The target was the arginine repressor from a Planctomycetota bacterium.

Target sequence: MFMRIMAILCAYPGSSTRSRTMPPDTTRRDQRLDALRGILASGNVRGQGELVDLLRGRGFTVTQSSVSRDLRALAVAKVRGAYRLPTDAAPDRLARLGEVLRDSVRGTVGAGANLLVVHTVVGMATRVGSLLDRSGWTEILGTVAGDDTLFVAVGSLRDRKRVGARLEQLGAAREMEHA

Starting minibinder sequence: GFDVELDPDLSPRDAAMAALVVRELQENARELSRLTPESAREVLRRIARELRRQGFGDYDMRAGVGEWAGRPKYIFEYHRPGAPEAVVLNVEFD

Predicted starting complex, target first:
């Protein structure tokens, strides 16, 4: 009998978790953009005046012109009269990645130390690659996608295994019981 | 035989907790080879008792049987409330 155990550190679903590699210290602008993302994710805001009021209520000094610039920076669109974030700018990027992996990935295989080959449903490799490139996982050096096959480049065998385990953790179907 | 890999980025506390979990998993390998939710629950409870005894009772503890790319495996998940990350142990049999 051969038992393999891999212990990995994974972002916890439902937490407001930044990626493992943090950018330099967060600026006031970054804090404002994060607050704006949260406001837009929670519901039906239909006017910039309302956004200004909501941001001011959270302690930010803003004008309508600064909110307009922030909306452009986040690529926000107005859809059916309400402001909408693009899907891949949503606060829960890892939860989104997990959903896509679960629906799209059919298998993975290592190719030497430096490539993880990911097989997907036809048409989904580019989307998986795009989400991985935005994951913040520093182990991923880059991705190349065809229609149903994605190459994930990594710097070492250890990194290849870590990326593979993280994909599995995010995308695996499971039923869990508490102790 | 056993093949064990621990994430090098685990904190000293998480690494100590994970080492205890690994030891318990190895001691229960025969029961776990059944690959059933009942075996996951039984072993999870044994591990939880040992972790509480050793001062790791502050972790929320979950386990189950999962599937990835058509292959079943156990998933044991340990999370301190408020932490941005959990320690996840994947267990496979070959």
């Amino acid at each position: 009998m051969f038992m393999r155990i891999m212990a990995i550190l994974c972002a916890y679903p439902g937490s407001s978790t930044r990626s493992r590699t943090m950018p330099p210290d967060t600026t006031r602008r970054d804090q404002r953009l994060d607050a704006l993302r949260g406001i837009l994710a929670s519901g039906n805001v239909r006017g910039q005046g309302e956004l200004v009021d909501l941001l001011r209520g959270r302690g930010f000094t803003v004008t309508q012109s600064s909110v307009s610039r922030d909306l452009r920076a986040l690529a926000v669109a107005k859809v059916r009269g309400a402001y909408r974030l693009p899907t891949d700018a949503a606060p829960d990027r890892l939860a989104r990645l997990g959903e896509v992996l679960r629906d799209s990935v059919r298998g993975t295989v290592g190719a030497g130390a430096n490539l993880l080959v990911v097989h997907t449903v036809v048409g989904m490799a580019t989307r998986v690659g795009s989400l991985l490139d935005r994951s913040g996982w520093t182990e991923i050096l880059g991705t190349v996608a065809g229609d149903d096959t994605l190459f994930v480049a990594v710097g070492s065998l250890r990194d290849r295994k870590r990326v593979g385990a993280r994909l599995e953790q995010l995308g695996a179907a499971r039923e869990m019981e508490h102790a | 035989g056993f093949d064990v890999e621990l994430d090098p980025d685990l904190s000293p506390r998480d690494a100590a907790m994970a080492a205890l979990v690994v030891r318990e998993l190895q001691e229960n390998a025969r029961e776990l080879s059944r690959l059933t939710p009942e075996s996951a629950r039984e072993v999870l409870r044994r591990i939880a008792r040992e972790l509480r005894r050793q001062g790791f009772g502050d972790y929320d503890m979950r386990a189950g049987v999962g599937e990835w790319a058509g292959r079943p495996k156990y998933i044991f998940e340990y999370h301190r409330p408020g932490a941005p990350e959990a320690v996840v142990l994947n267990v496979e049999f070959d």

None of these binders was made or tested, and all structures and effects on binding are computed predictions.

Applied to the starting binder, G64H with L89Y was predicted to be detrimental to binding. G64 had only grazed target E175 and M176, whereas histidine lay against target A173 and M176. Tyrosine kept the leucine's contact with target A7. Nearby, binder E67 lost its backbone hydrogen bond to target A173, and binder W68 left target A172. The histidine may have crowded this stretch, though neither replacement was tried alone on this design.

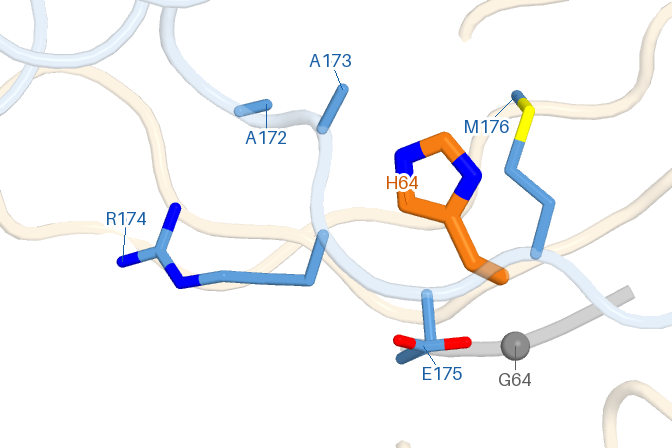
G64H beside target A172 to M176, with the old side chain gray, the new one orange and target residues blue. Dashes in these pictures mark polar contacts in a single prediction; the discussion ignores those that don't recur across predictions.

The R30Q and A86T variant kept its predicted affinity and was not carried forward. Binder position 30, in the first helix, hardly reached target M1 with either side chain. In the fourth strand, threonine preserved the alanine's backbone hydrogen bond to target C10 but gave up its contact with target Y12.

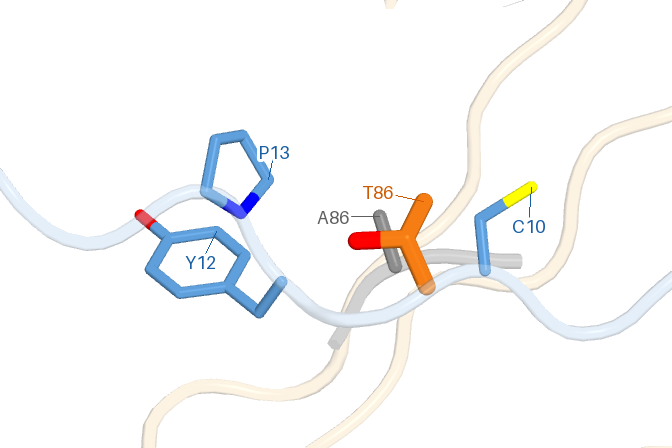
A86T near target C10, Y12 and P13.

The G1M and D7M change was modelled as neutral for binding and was set aside. The binder's new first residue kept its backbone bonds to target M1 and M3 and added contact with target F2. In the loop after the first strand, replacing D7 removed a salt bridge to target R162 and a hydrogen bond to the backbone of target L9. Either the gain offset these losses, or they mattered little.

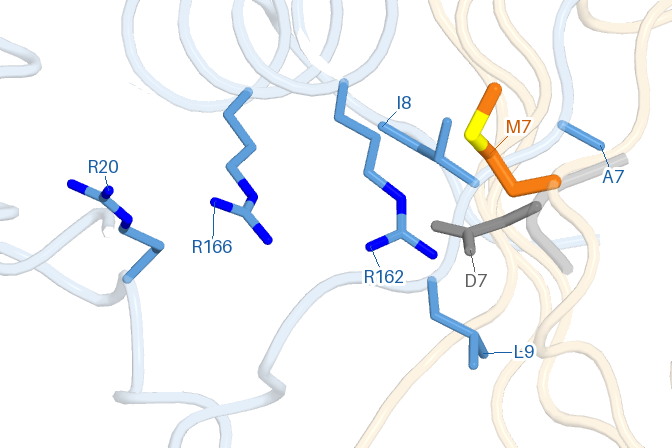
D7M among target A7, I8, L9 and R162.

The candidate with L6N and E92Q was expected to bind about as well as the best design so far, still the starting binder. Binder position 6 stayed at the fringe of target A7. Glutamine at 92 removed a negative charge close to target E168 and added a hydrogen bond to target R4. Relieving like-charge repulsion often helps, but this pair showed no net benefit.

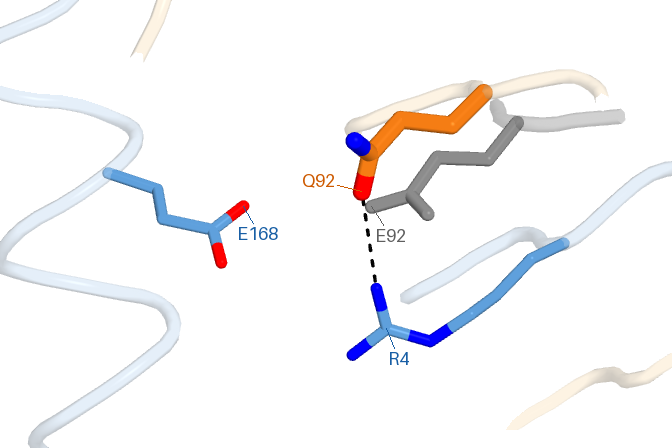
E92Q with target R4 and E168.

Together, E85Y and D94Y were predicted to be neutral for binding and were dropped. Binder Y85 lay along target L9, C10 and A11, as the glutamate had. At the binder's C terminus, Y94 retained the backbone bond and contact with target F2 and also reached target R4. The rings seemed mostly to cover surface that was already engaged.

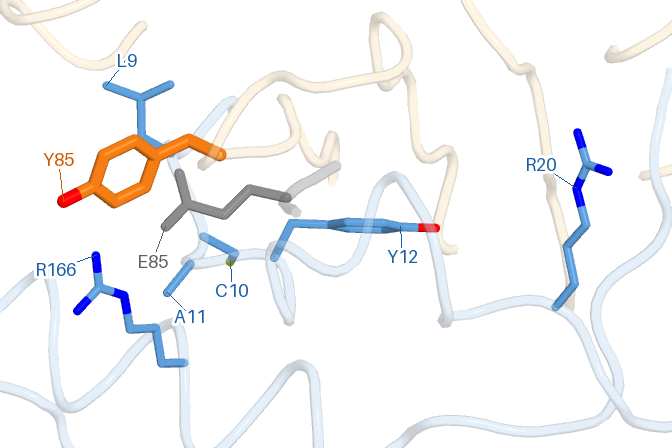
E85Y alongside target L9 to Y12.

The Q26H variant held its computed affinity, leaving the starting design in place. In the binder's first helix, glutamine had brushed target M3 and I5, and histidine brushed only M3. So peripheral a position probably contributed little with either residue.

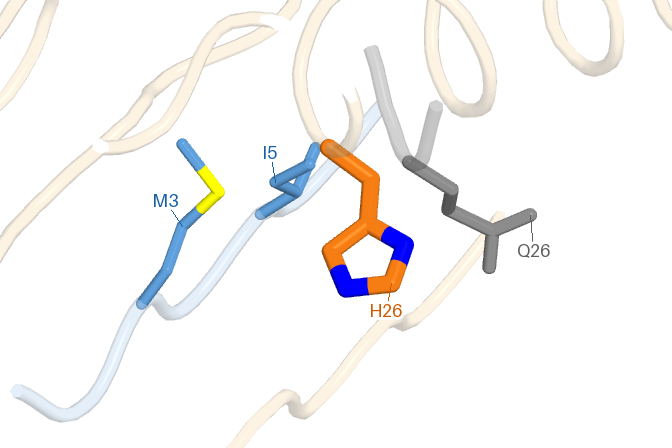
Q26H near target M3 and I5.

The D3L and A29E change was also neutral for predicted binding and was not kept. Leucine in the binder's first strand lost the aspartate's salt bridge to target R4 and its contact with target F2, but the backbone bonds to target M3 and I5 survived. Binder position 29 still touched target M3. This suggested that strand pairing mattered more here than the salt bridge.

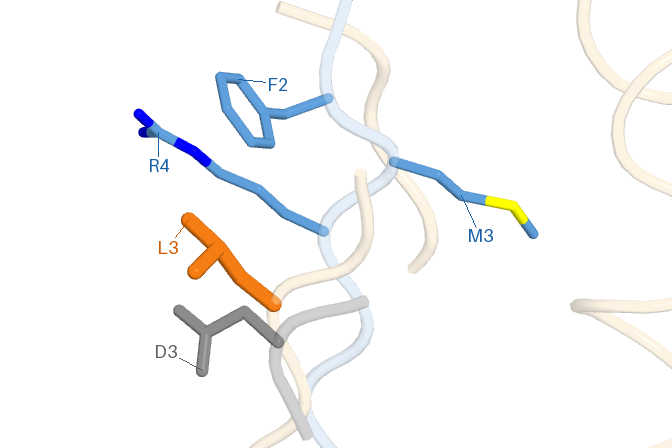
D3L beside target F2, M3 and R4.

The D7E and A69I variant was predicted to bind more avidly than the starting binder, and it became the best design so far. Glutamate kept the salt bridge to target R162 and the backbone bond to target A7, while trading contact with target I8 and a hydrogen bond to target L9 for packing against L9. In a binder loop, A69 had scarcely reached target R106 and G107, whereas isoleucine rested against both. Filling that gap with a branched nonpolar side chain plausibly helped, although the replacements were not separated.

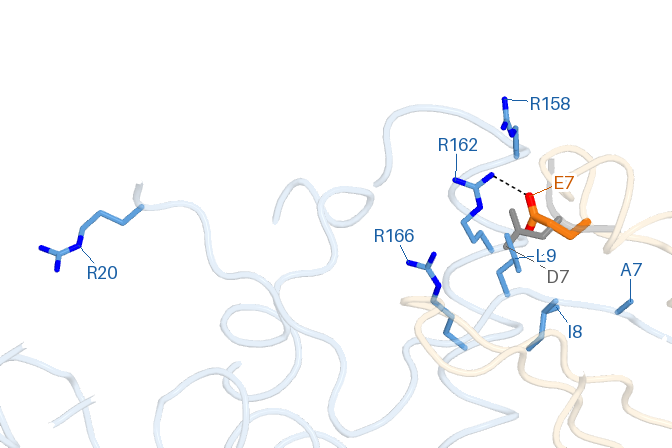
D7E with target A7 to L9 and arginines including R162.

Applied to this new design, L10M with I69A was predicted to be detrimental to binding and was rejected. Methionine at binder position 10 met target L9 just as leucine had. The return to alanine at 69 left only a faint contact with target R106 and none with G107. This supported a role for the isoleucine, though a cost from L10M could not be excluded.

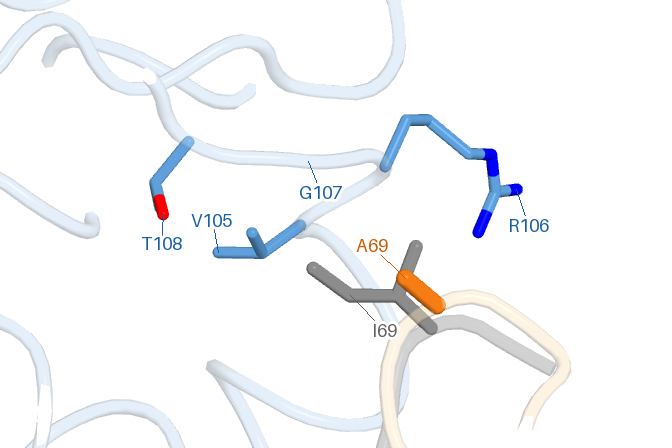
I69A facing target V105 to T108.

The L32M and H79F candidate lost predicted affinity and was discarded. Methionine in the binder's first helix made weaker contact with target M3 than leucine had. In the third strand, phenylalanine lay against target Y12 like the histidine before it, but binder P84 lost its backbone hydrogen bond to Y12. Either loss could have contributed.

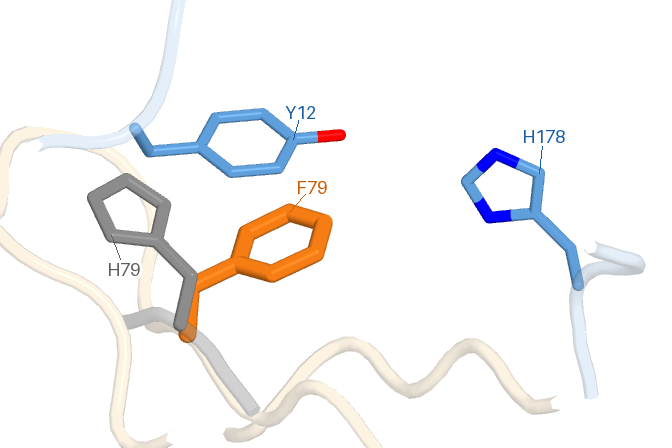
H79F with target Y12 and H178.

The E77A and H79F change hurt modelled binding and was not retained. Binder E77, also in the third strand, had rested against target Y12, while alanine only skimmed Y12 and target M176. F79 still touched Y12, and the bond from binder P84 disappeared again. Its recurrence pointed toward H79F, though shortening E77 may have added to the cost.

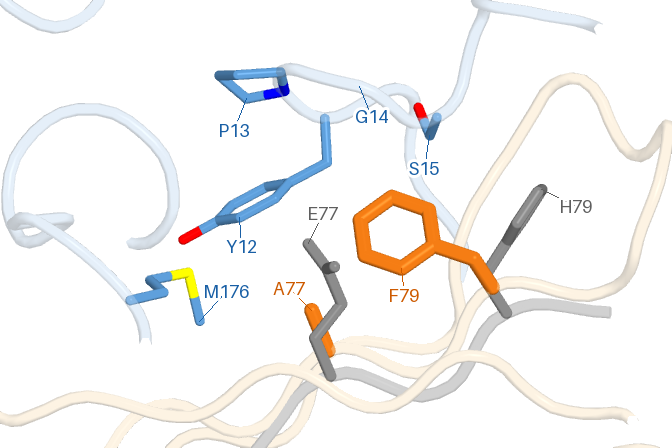
E77A and H79F near target Y12 to S15 and M176.

The H79L and N90W variant was expected to bind less avidly than the best design so far, which stayed in place. Tryptophan in the binder's fourth strand kept the backbone bond to target M6, spread across target E168, Q169 and A172, and hydrogen bonded to Q169. Leucine at 79 still touched target Y12, yet the bond from binder P84 was lost once more. Every candidate lacking H79 shared that loss, suggesting that histidine helped position the neighboring loop, although each also carried another replacement.

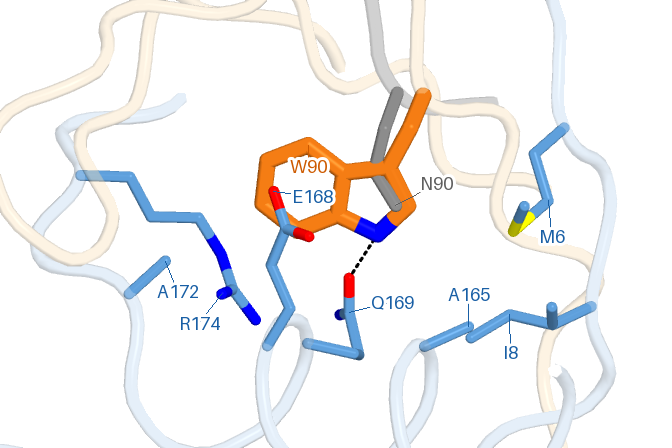
N90W among target M6, I8, A165, E168, Q169, A172 and R174.

On its own, L89F was predicted to be neutral for binding and was not adopted. The ring, in the binder's fourth strand, took over the leucine's contact with target A7, while binder V91 lost touch with target I5. The extra bulk found no new partner.

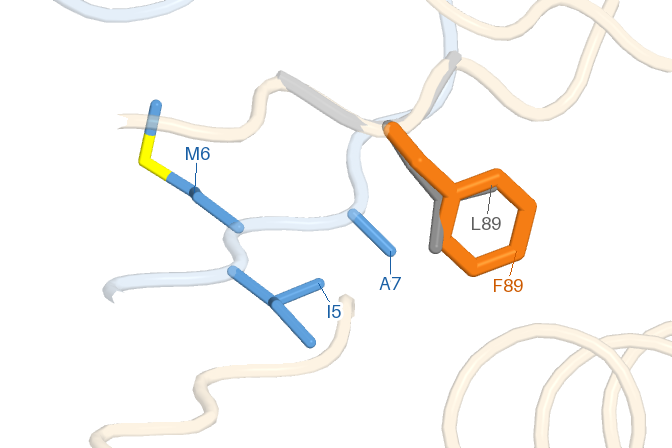
L89F beside target I5, M6 and A7.

The K73L and A86S variant gained predicted affinity and became the best design so far. Leucine in the binder's third strand stayed against target E168 but gave up the lysine's salt bridge, and binder N90 formed a hydrogen bond to E168. Serine at 86 kept the backbone bond to target C10, and binder L44 gained contact with target E177. Exposed salt bridges are often worth little, so nonpolar packing plus a neutral hydrogen bond may have suited E168 better. The share due to each replacement remained unknown.

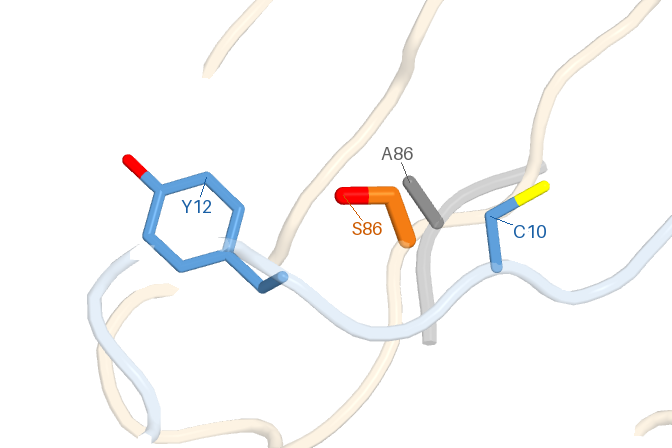
A86S near target C10 and Y12.

The I75V and F93Y change hurt predicted binding and was rejected. In the binder's third strand, the shorter valine kept contact with target R174 but exchanged target Q169 for M176. Tyrosine at 93 touched target M1 and M3 as phenylalanine had, and binder L44 lost its contact with target E177. Looser packing at 75 or a hydroxyl beside the nonpolar methionines could have been responsible.

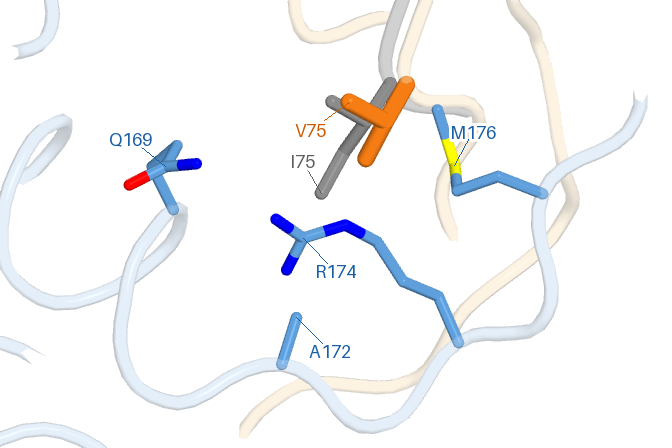
I75V among target Q169, A172, R174 and M176.

The L89F variant, now built on the design carrying K73L and A86S, was predicted to bind more avidly than the best design so far and was kept. Leucine had touched target I5 and A7, whereas phenylalanine touched only A7, so the contacts did not explain the gain. Since the same replacement had been neutral earlier, its value may have depended on the surrounding residues.

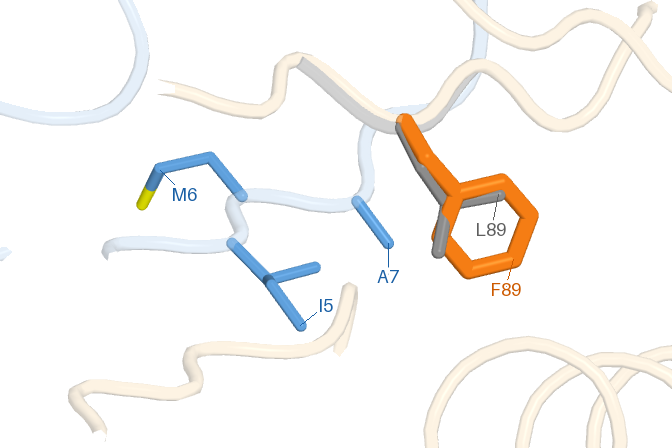
L89F next to target I5 to A7.

The best design overall carried D7E, A69I, K73L, A86S and L89F. It was predicted to bind far better than the starting binder, and its interface was modelled with confidence.

Final sequence: GFDVELEPDLSPRDAAMAALVVRELQENARELSRLTPESAREVLRRIARELRRQGFGDYDMRAGVGEWIGRPLYIFEYHRPGAPESVVFNVEFD

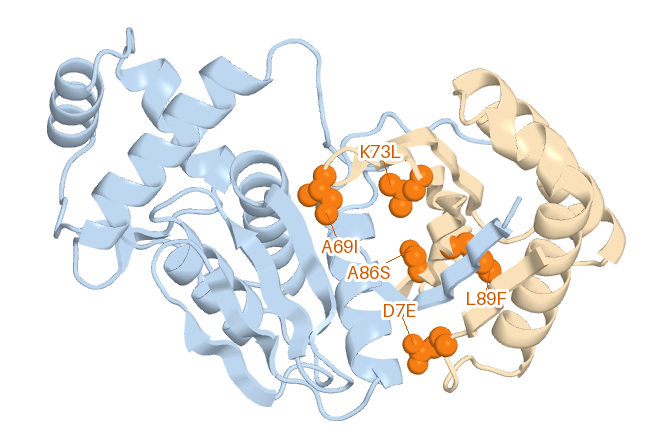
The final complex, with the target pale blue, the binder pale orange and side chains that differ from the start as orange spheres.

The predictions favored a binder that paired backbone to backbone with both ends of the target. Its first and fourth strands flanked the target's N-terminal strand, within the stretch from M1 to C10, and its second strand paired with target E177 and A179. Nonpolar side chains covered these segments, with binder L25, L32, V91 and F93 around target M3 and I5, binder F89 against target A7, and binder L44 along the target's tail.

Elsewhere, the favored design placed large hydrophobic residues against target V105 to G107 and L167 to R174, using binder W68, I69, L73 and I75. It kept histidine at binder position 79 beside target Y12, a small serine at 86, and acidic residues at 5 and 7 facing target K161 and R162. Individual salt bridges appeared dispensable, and added bulk was no reliable gain. Subject to the uncertainty of paired replacements, the predictions argued against replacing binder H79, shortening binder I69, I75 or E77, and crowding binder position 64, especially where a backbone hydrogen bond to the target was lost.